# Reading a nanobody interface with an EthD family reductase

## The starting design

The starting design is a 116-residue nanobody, modelled against an EthD family reductase from Natrarchaeobius.

Target sequence: MYKAVFMLSRAADLTQEEFVEYWETKHAPIATEIPNLERYAICPATDPEKSPHDGMAELAFESEDDLYAALDSDEFGRVQRDAGEFSDPDSVEFMIVDERAQTETDD

Starting nanobody: EVQLVESGGGLVQAGGSLGLSCSASGLNSLFNAMGWYRQAPGKQREFVARISGRGRTNYADTVKGRFTISRDNAKNTVYLQMNSLKPEDTAVYYCSSDFFGYREYWGQGTLVTVSS

Predicted starting complex, target first:
């Protein structure tokens, strides 16, 4: 799987609880509309005080071409515009990874 | 299709000022960073200035204090105000856009000539 990975921190006026609530209930429904998305996971930090970021998002695609097409989509544009409602955009770190599972999945 | 079109290049006397603009079409994300690079004859292209989608700026040391980058997100346009120009600033200036270093786009360039 090819994954777009975002590390992000909450907007300055939000608590961690408010950050996760908005992400889960408002932002995630928008993000799941991204074309060719095989899996979307939100990963709030279990202890933001000990973490460099307040959370991590994973967007998984079957191919690198599908991932790049998603980055160019109107749906991704909407995701990026909504991200400012709950996250600090200057905190975001991003990478594209080739996930190479080292254990078998039972799914 | 993403297209970047620069304008504002020309001939200017040393000590003078010049404003460049770059109009982008087809960009779907406000988080795309935009910037300026320049290439003088016989030299490698070098970084000049960059502005994030939210307006955070970064400058090359050689232009800091003389050049100002700004953007108008409603128009998808980035600007470079160049003051106190020197002959060493003579180059083709290229507009750029990227998403965290991915999906880089480049304009065709605009020539700036600074005469002594």
């Amino acid at each position: 799987m090819y994954k777009a990975v975002f590390m992000l921190s909450r907007a300055a006026d939000l608590t961690q609880e408010e950050f996760v609530e908005y992400w889960e209930t408002k932002h995630a429904p928008i993000a799941t509309e991204i074309p060719n998305l095989e899996r979307y996971a939100i990963c709030p930090a279990t202890d933001p005080e000990k973490s460099p970021h307040d959370g991590m998002a994973e967007l998984a695609f079957e191919s690198e071409d599908d991932l790049y097409a998603a980055l160019d989509s109107d749906e991704f544009g909407r995701v990026q515009r909504d991200a400012g409602e709950f996250s600090d955009p200057d905190s975001v770190e991003f990478m594209i990874v080739d996930e190479r599972a080292q254990t078998e999945t039972d799914d | 299709e993403v297209q970047l079109v620069e304008s504002g290049g020309g001939l200017v006397q040393a000590g003078g000022s010049l404003g460049l603009s770059c109009s982008a079409s087809g960009l779907n994300s406000l988080f795309n960073a935009m910037g300026w690079y320049r290439q003088a004859p016989g030299k490698q292209r070098e970084f000049v200035a960059r502005i994030s989608g939210r307006g955070r700026t970064n400058y090359a040391d050689t232009v800091k204090g003389r050049f100002t980058i700004s953007r108008d997100n409603a128009k998808n346009t980035v600007y470079l105000q160049m003051n106190s120009l020197k002959p060493e600033d003579t180059a083709v200036y290229y507009c750029s856009s990227d998403f965290f270093g991915y999906r880089e786009y480049w304009g065709q360039g605009t020539l700036v000539t600074v005469s002594s």

Numbering runs sequentially along each chain, without an antibody numbering scheme. Every structure and binding outcome here is computed, not measured.

In the nanobody's CDR3 loop, Phe99, Phe100 and Tyr102 cover a largely nonpolar target surface that includes Phe6, Tyr68, Phe76, Val92 and Phe94, while Arg103 pairs with target Asp72. From CDR1, Asn28 hydrogen-bonds to the backbone of that aspartate, Ser29 meets target Gln80, and Phe31 lies against target Gln80, Ala83 and Pro89.

Each trial makes substitutions in the nanobody and is compared with the baseline, the best design up to that point.

## The CDR3 and CDR1 contacts

Q: Is the nanobody predicted to be a worse binder after R103V?

A: Yes, it is predicted to bind worse, so the baseline stays. Arg103 rests against target Tyr68 and forms a salt bridge with target Asp72. Valine is short and uncharged, so losing that pairing is a likely cause, although the variant cannot be placed reliably on the target.

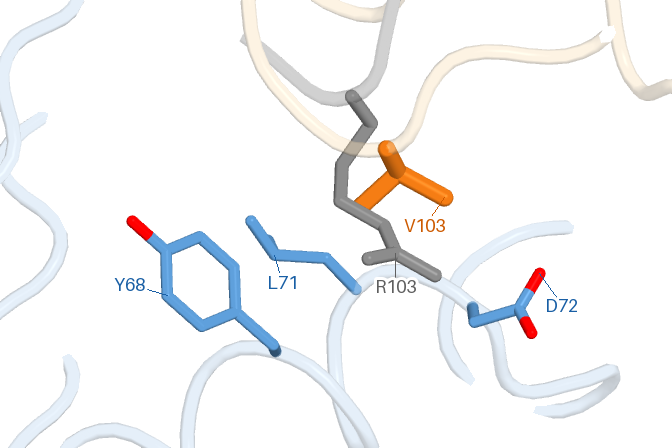
R103V is shown near target Tyr68, Leu71 and Asp72, with the old side chain gray, the new one orange and target residues blue. Here and below, any dashes link polar atoms that lie close in one sampled model; the text goes by what most predictions agree on, which may be fewer bonds.

Q: Judge the Y102G variant: does predicted binding drop?

A: Yes, it drops steeply, and the substitution is discarded. Tyr102 lies against target Tyr68, Phe94, Met95 and Ile96, and hydrogen-bonds to the Ile96 backbone. Glycine offers neither a ring nor a hydroxyl, which probably explains why no dependable binding arrangement emerges.

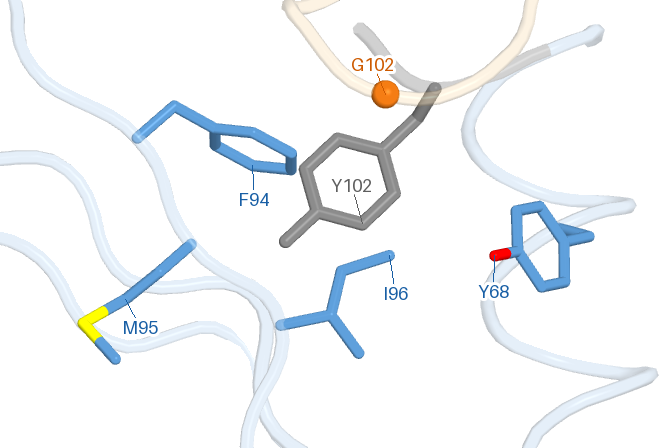
Y102G is laid onto the earlier design's pose beside target Tyr68, Phe94, Met95 and Ile96.

Q: Would the F100T variant be preferred over the baseline for engaging the target?

A: No, the baseline is predicted to bind far better. Phe100 covers Val92 and Phe94 on a target strand. The smaller, more polar threonine would presumably leave that greasy patch partly bare, though the variant's position is uncertain.

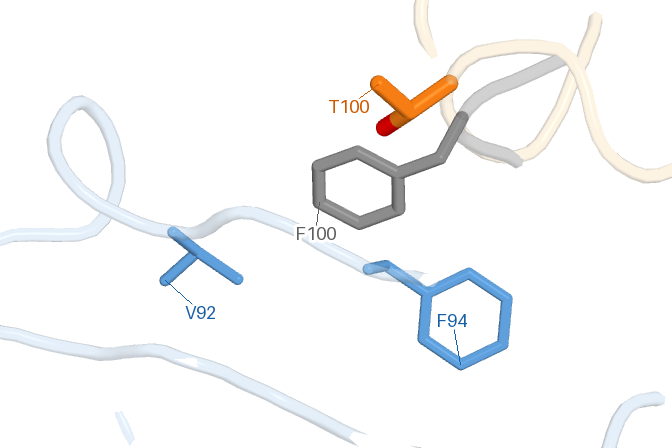
F100T is laid onto the earlier design's pose beside target Val92 and Phe94.

Q: Is a worse binder expected after F31S?

A: Yes, predicted binding is weaker, and Phe31 stays. Its ring fits against target Gln80, Ala83 and Pro89. The serine variant has no trustworthy docked structure, but the result suggests that this helical surface needs more nonpolar bulk than serine provides.

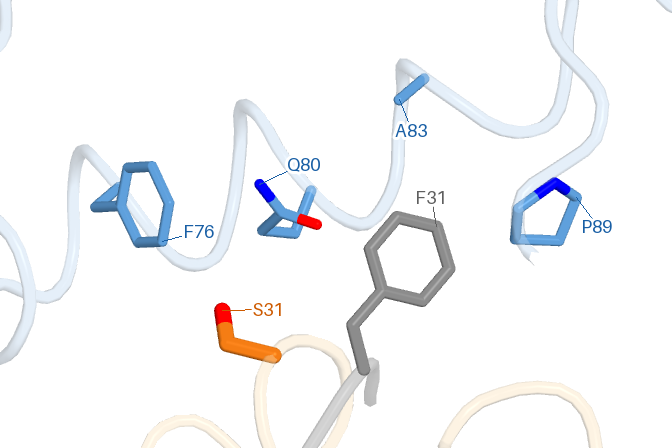
F31S is shown with target Phe76, Gln80, Ala83 and Pro89.

## The flanking loops and the aromatic patch

Q: Judge the L27V/R54K variant: does modelled binding fall?

A: No, it climbs, and this variant becomes the baseline. Neither leucine nor valine at nanobody position 27 touches the target consistently. In CDR2, Arg54 only grazes target Asp90, whereas Lys54 settles against it, and nanobody Arg103 gains contact with target Leu71. Lysine suits an acidic neighbor, but so does arginine, and neither substitution can be credited separately.

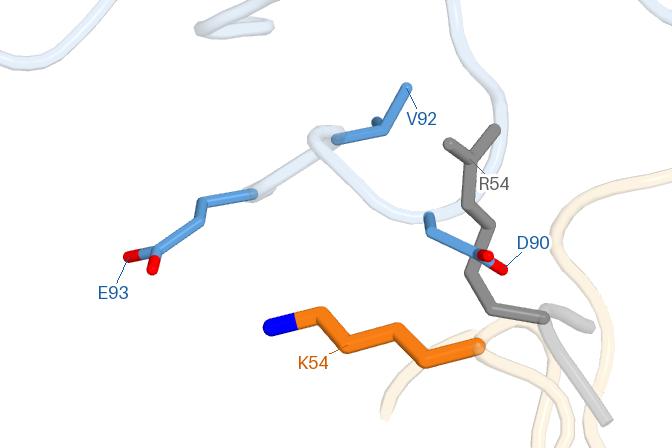
R54K is shown near target Asp90, Val92 and Glu93, with the old binder laid onto the new pose.

Q: Would F99H/Y102N be favored over the baseline?

A: No, predicted binding is far weaker, and the pair is dropped. Phe99 sits among target Phe6, Leu71, Phe76, Gln80 and Phe94, with Tyr102 covering the adjoining strand. Both replacements are more polar and plausibly suit this surface poorly. The complex is too uncertain to give new contacts, and the trial cannot divide the blame.

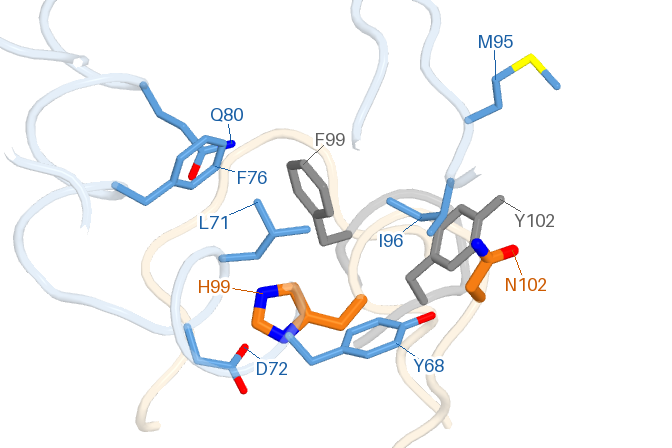
F99H/Y102N is shown with target Tyr68, Leu71, Asp72, Phe76, Gln80, Met95 and Ile96.

Q: Does N28L/Y102M make a worse binder in the model?

A: Yes, a far worse one, so the baseline is unchanged. Asn28 touches target Arg81 in the baseline, and leucine removes its polar amide. Methionine keeps position 102 hydrophobic but lacks the ring and the hydroxyl that reaches target Ile96. Either change could matter, and the variant finds no reliable placement.

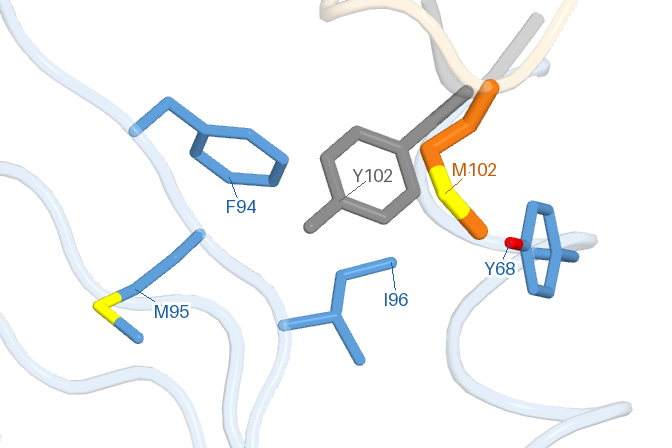
Y102M is laid onto the earlier design's pose beside target Tyr68, Phe94, Met95 and Ile96.

## CDR2 beside target Asp90

Q: Judge the K54G variant: does predicted binding decline?

A: No, it rises, and Gly54 is carried forward. Where lysine leans on target Asp90, glycine hydrogen-bonds to it through the backbone. Nanobody Asn28 gains a bond to the target Gly77 backbone, and Leu30 meets target Gln80 and Ala83. Meanwhile, nanobody Glu1 loses its bond to target Asp74, and Arg103 leaves target Leu71. Glycine's small size and flexibility may let the loop seat better than either long, positive side chain allows.

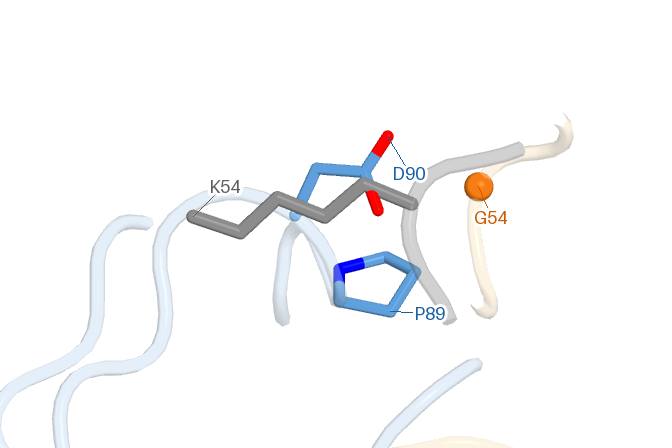
K54G is shown near target Pro89 and Asp90, with the old binder laid onto the new pose.

Q: Would the G53A variant be preferred over the baseline?

A: No, the two are predicted to bind about equally, so Gly53 stays. Both glycine and alanine only brush target Pro89 and Asp90. Small shifts elsewhere bring nanobody Val27 to target Gly77 and take Leu30 off target Ala83, among others. There appears to be room for a methyl group, but no benefit from it.

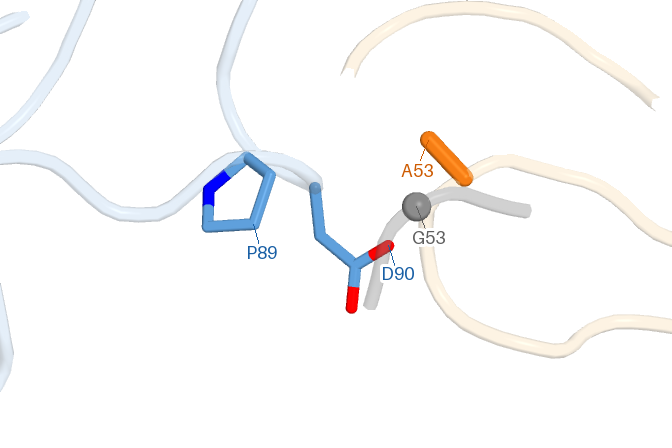
G53A is shown beside target Pro89 and Asp90.

## The helical face and its surroundings

Q: Is the nanobody expected to bind worse after S29R?

A: No, it is predicted to bind far better, and it becomes the baseline. Ser29 by now has no consistent partner. Arg29 hydrogen-bonds to the backbones of target Leu71, Asp72 and Ser73 and lies along target Gly77 and Gln80. Carbonyls at the end of a helix are good acceptors for arginine's long reach and multiple donors, which likely explains the gain.

Nearby, nanobody Glu1 forms a backbone-to-backbone bond with target Asp72, and Val27 meets target Gly77 and Arg78. Nanobody Asn28 gives up its contacts with target Gly77 and Gln80.

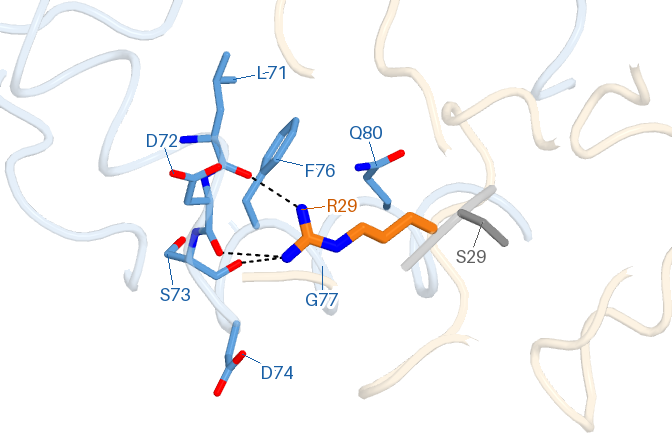
S29R is shown with target Leu71, Asp72, Ser73, Asp74, Phe76, Gly77 and Gln80.

Q: Judge the F99Y/Y105W variant: does computed binding drop?

A: Yes, it drops, and neither substitution is kept. Tyr99 keeps the same target neighbors as phenylalanine but brings a hydroxyl into a mostly nonpolar site. Tyr105 hydrogen-bonds to target Asp72, whereas Trp105 merely rests against it. The added hydroxyl, the lost bond or both could be responsible.

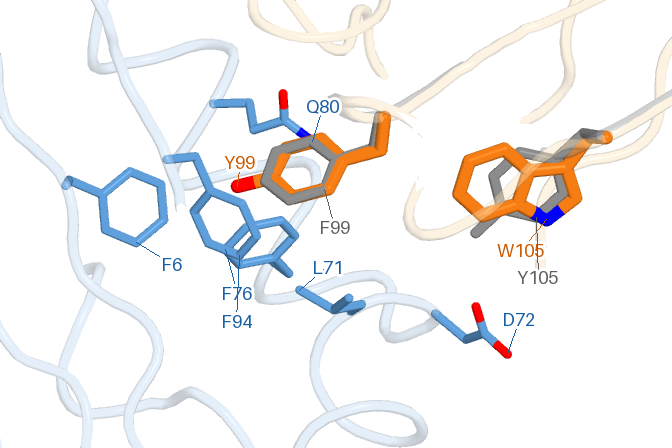
F99Y/Y105W is shown with target Phe6, Leu71, Asp72, Phe76, Gln80 and Phe94.

Q: Would G55K be favored over the baseline for engaging the target?

A: No, predicted binding is about the same, and Gly55 remains. Lysine, like glycine, makes only glancing contact with target Asp90. A positive charge near an acid seems to add little unless the two actually pair.

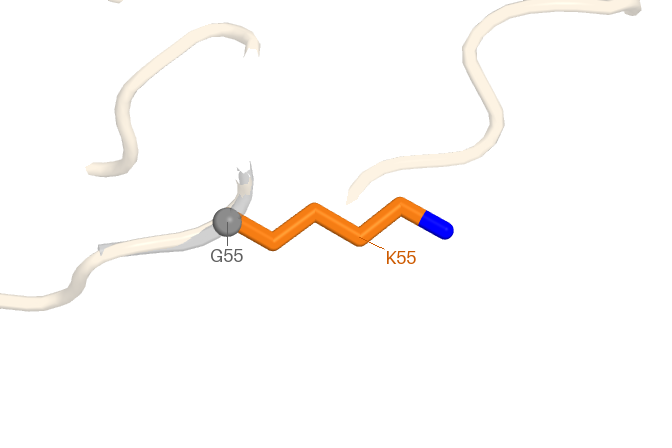
G55K is shown with no target residue close enough to be drawn.

Q: Is the predicted binder worse after R29Y/N32A?

A: Yes, far worse, so the baseline stands. Tyr29 still bonds to the target Leu71 backbone, touches target Leu71 and Phe76, and hydrogen-bonds to target Asp72. However, it loses arginine's bonds to the Asp72 and Ser73 backbones. Ala32 gives up asparagine's bond to target Gln80, and nanobody Glu1 and Val27 also lose contacts. The thinner polar network is a plausible cause, with neither substitution isolated.

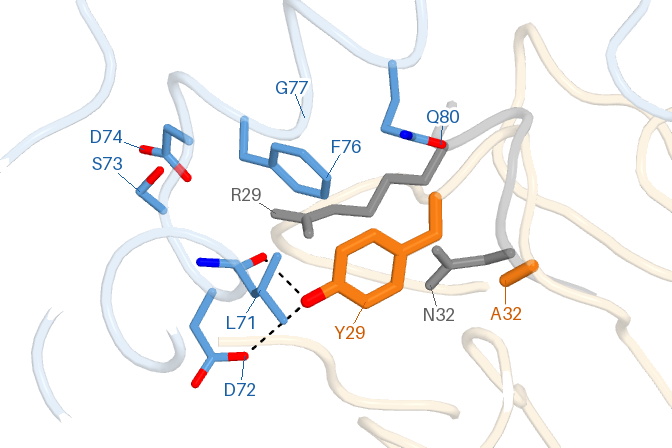
R29Y/N32A is shown with target Leu71, Asp72, Ser73, Asp74, Phe76, Gly77 and Gln80.

## Around target Pro89 and the strand edge

Q: Judge the F31K/Y102L variant: does predicted binding fall?

A: Yes, it falls sharply, and the pair is set aside. Baseline Phe31 touches target Phe6, Gln80, Ala83, Pro89 and Val92, and its backbone bonds to Gln80. Lysine would put a charge in that mostly nonpolar site, while Leu102 cannot copy tyrosine's bond to target Ile96. Both are plausible liabilities, though the model gives no dependable view of the variant's contacts.

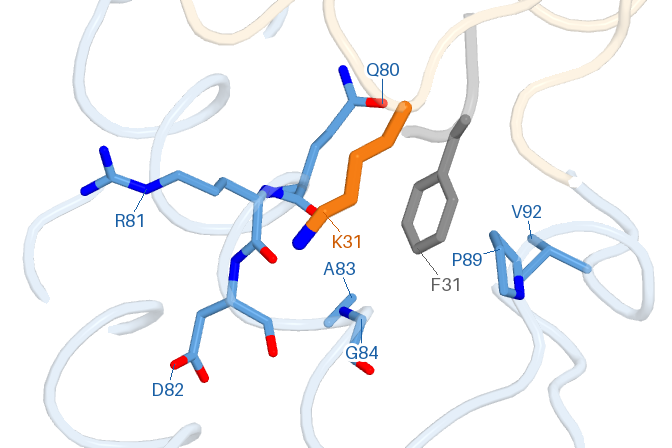
F31K is laid onto the earlier design's pose near target Gln80, Ala83, Pro89 and Val92.

Q: Would the G53D variant be preferred over the baseline?

A: No, the baseline is predicted to bind much more strongly. Gly53 skims target Asp90, while Asp53 presses against target Pro89. Nanobody Glu1 loses its bond to target Asp72, and Val27 leaves target Gly77 and Arg78. Since alanine is tolerated here, aspartate's extra bulk or its negative charge near Asp90 is the likely trouble.

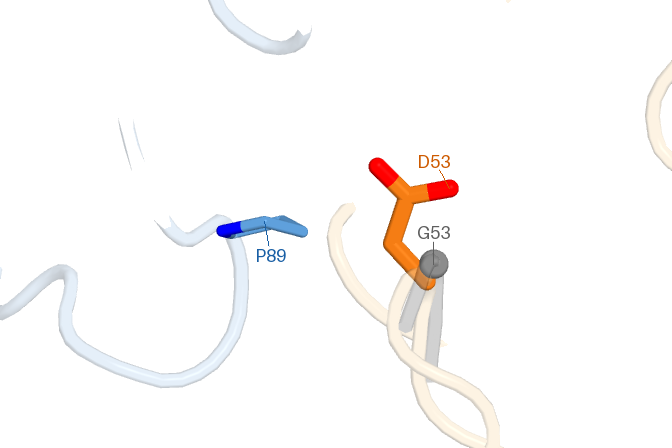
G53D is shown beside target Pro89.

Q: Does Y102N by itself make a worse predicted binder?

A: Yes, a much worse one, and Tyr102 stays. The variant cannot be docked with any certainty. Asparagine can form hydrogen bonds, but it is probably too short and polar to cover target Tyr68, Phe94 and Met95 while reaching the Ile96 backbone. This substitution could therefore account for the F99H/Y102N result, leaving histidine's own effect unknown.

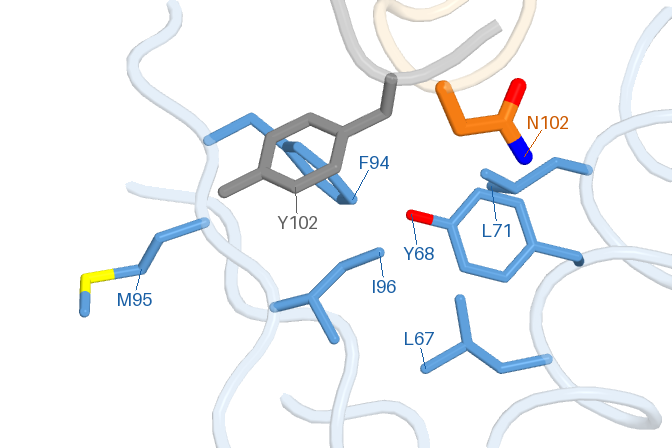
Y102N is laid onto the earlier design's pose near target Tyr68, Leu71, Phe94, Met95 and Ile96.

Q: Judge the L30G variant: does modelled binding drop?

A: Yes, it drops a long way, so Leu30 is retained. Leucine lies against target Arg81, whereas glycine only grazes target Gln80 and Pro89. Nanobody Arg29 loses contact with target Gln80, Val27 with target Arg81, and Glu1 with target Asp72. These wider changes suggest that leucine also helps hold CDR1 in shape.

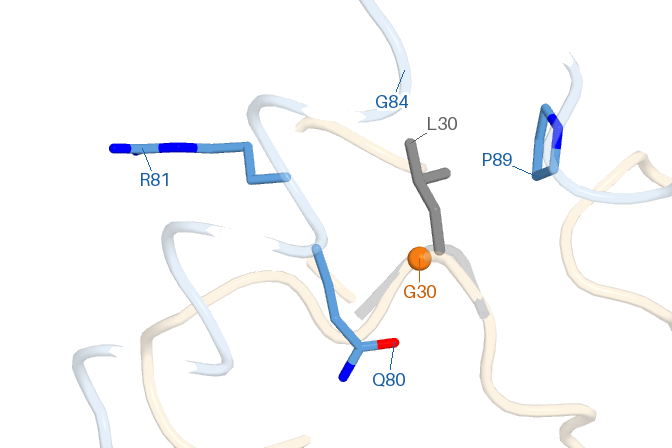
L30G is shown with target Gln80, Arg81, Gly84 and Pro89.

Q: Would F31K/Y102F be favored over the baseline?

A: No, it is predicted to bind far worse and is not adopted. Phe102 keeps a ring for target Tyr68 and Phe94 but lacks the hydroxyl for the Ile96 backbone. Lys31 again replaces the ring beside target Pro89. With both changes present and no reliable structure, the hydroxyl's own worth remains unknown.

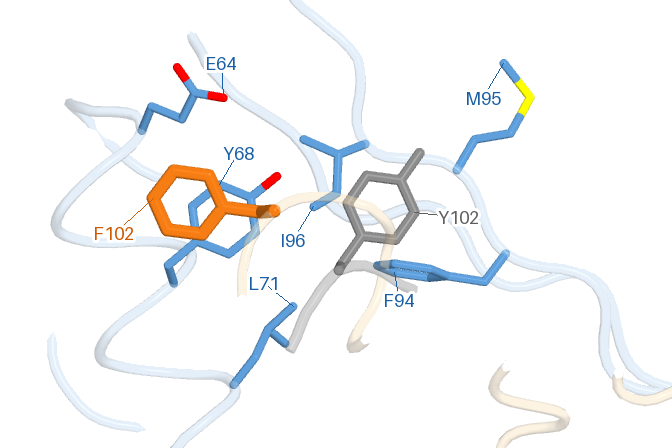
Y102F is shown with target Glu64, Tyr68, Leu71, Phe94, Met95 and Ile96.

## The whole interface

The best design carries L27V/S29R/R54G. It is predicted to bind far better than the starting nanobody, and its interface is modelled with confidence.

Final nanobody: EVQLVESGGGLVQAGGSLGLSCSASGVNRLFNAMGWYRQAPGKQREFVARISGGGRTNYADTVKGRFTISRDNAKNTVYLQMNSLKPEDTAVYYCSSDFFGYREYWGQGTLVTVSS

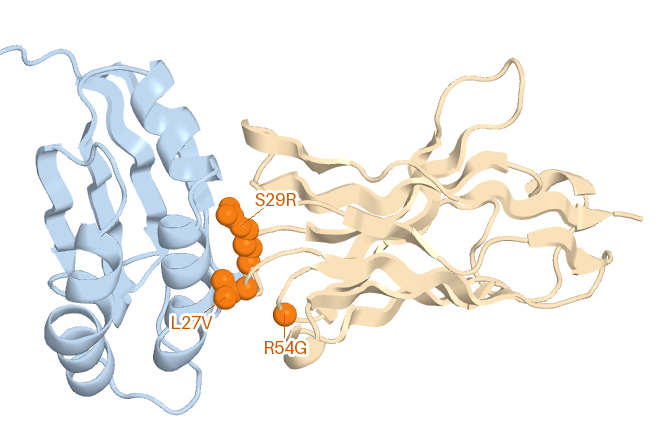
The whole final complex is shown with the target pale blue, the binder pale orange and side chains that differ from the start as orange spheres.

The predictions favor large aromatic side chains over the target's nonpolar surface: Phe31 against target Ala83 and Pro89, Phe100 over target Val92 and Phe94, and Tyr102 along the strand ending at target Ile96. Nanobody Phe99 sits centrally beside target Phe6 and Phe76, although it is only ever changed alongside another position.

Around that core, they favor well-placed hydrogen-bond donors. Nanobody Arg29 reaches the target backbone from Leu71 to Ser73, and Arg103 forms a salt bridge with target Asp72, which also accepts a bond from nanobody Tyr105. Leucine at nanobody position 30 appears to support CDR1. Beside target Asp90, glycine is preferred at nanobody position 54, and glycine or alanine suits position 53.

The changes to avoid, by these predictions, are small or polar replacements at nanobody positions 31, 100 and 102, removal of the Leu30 side chain, loss of arginine at 103, and aspartate at 53.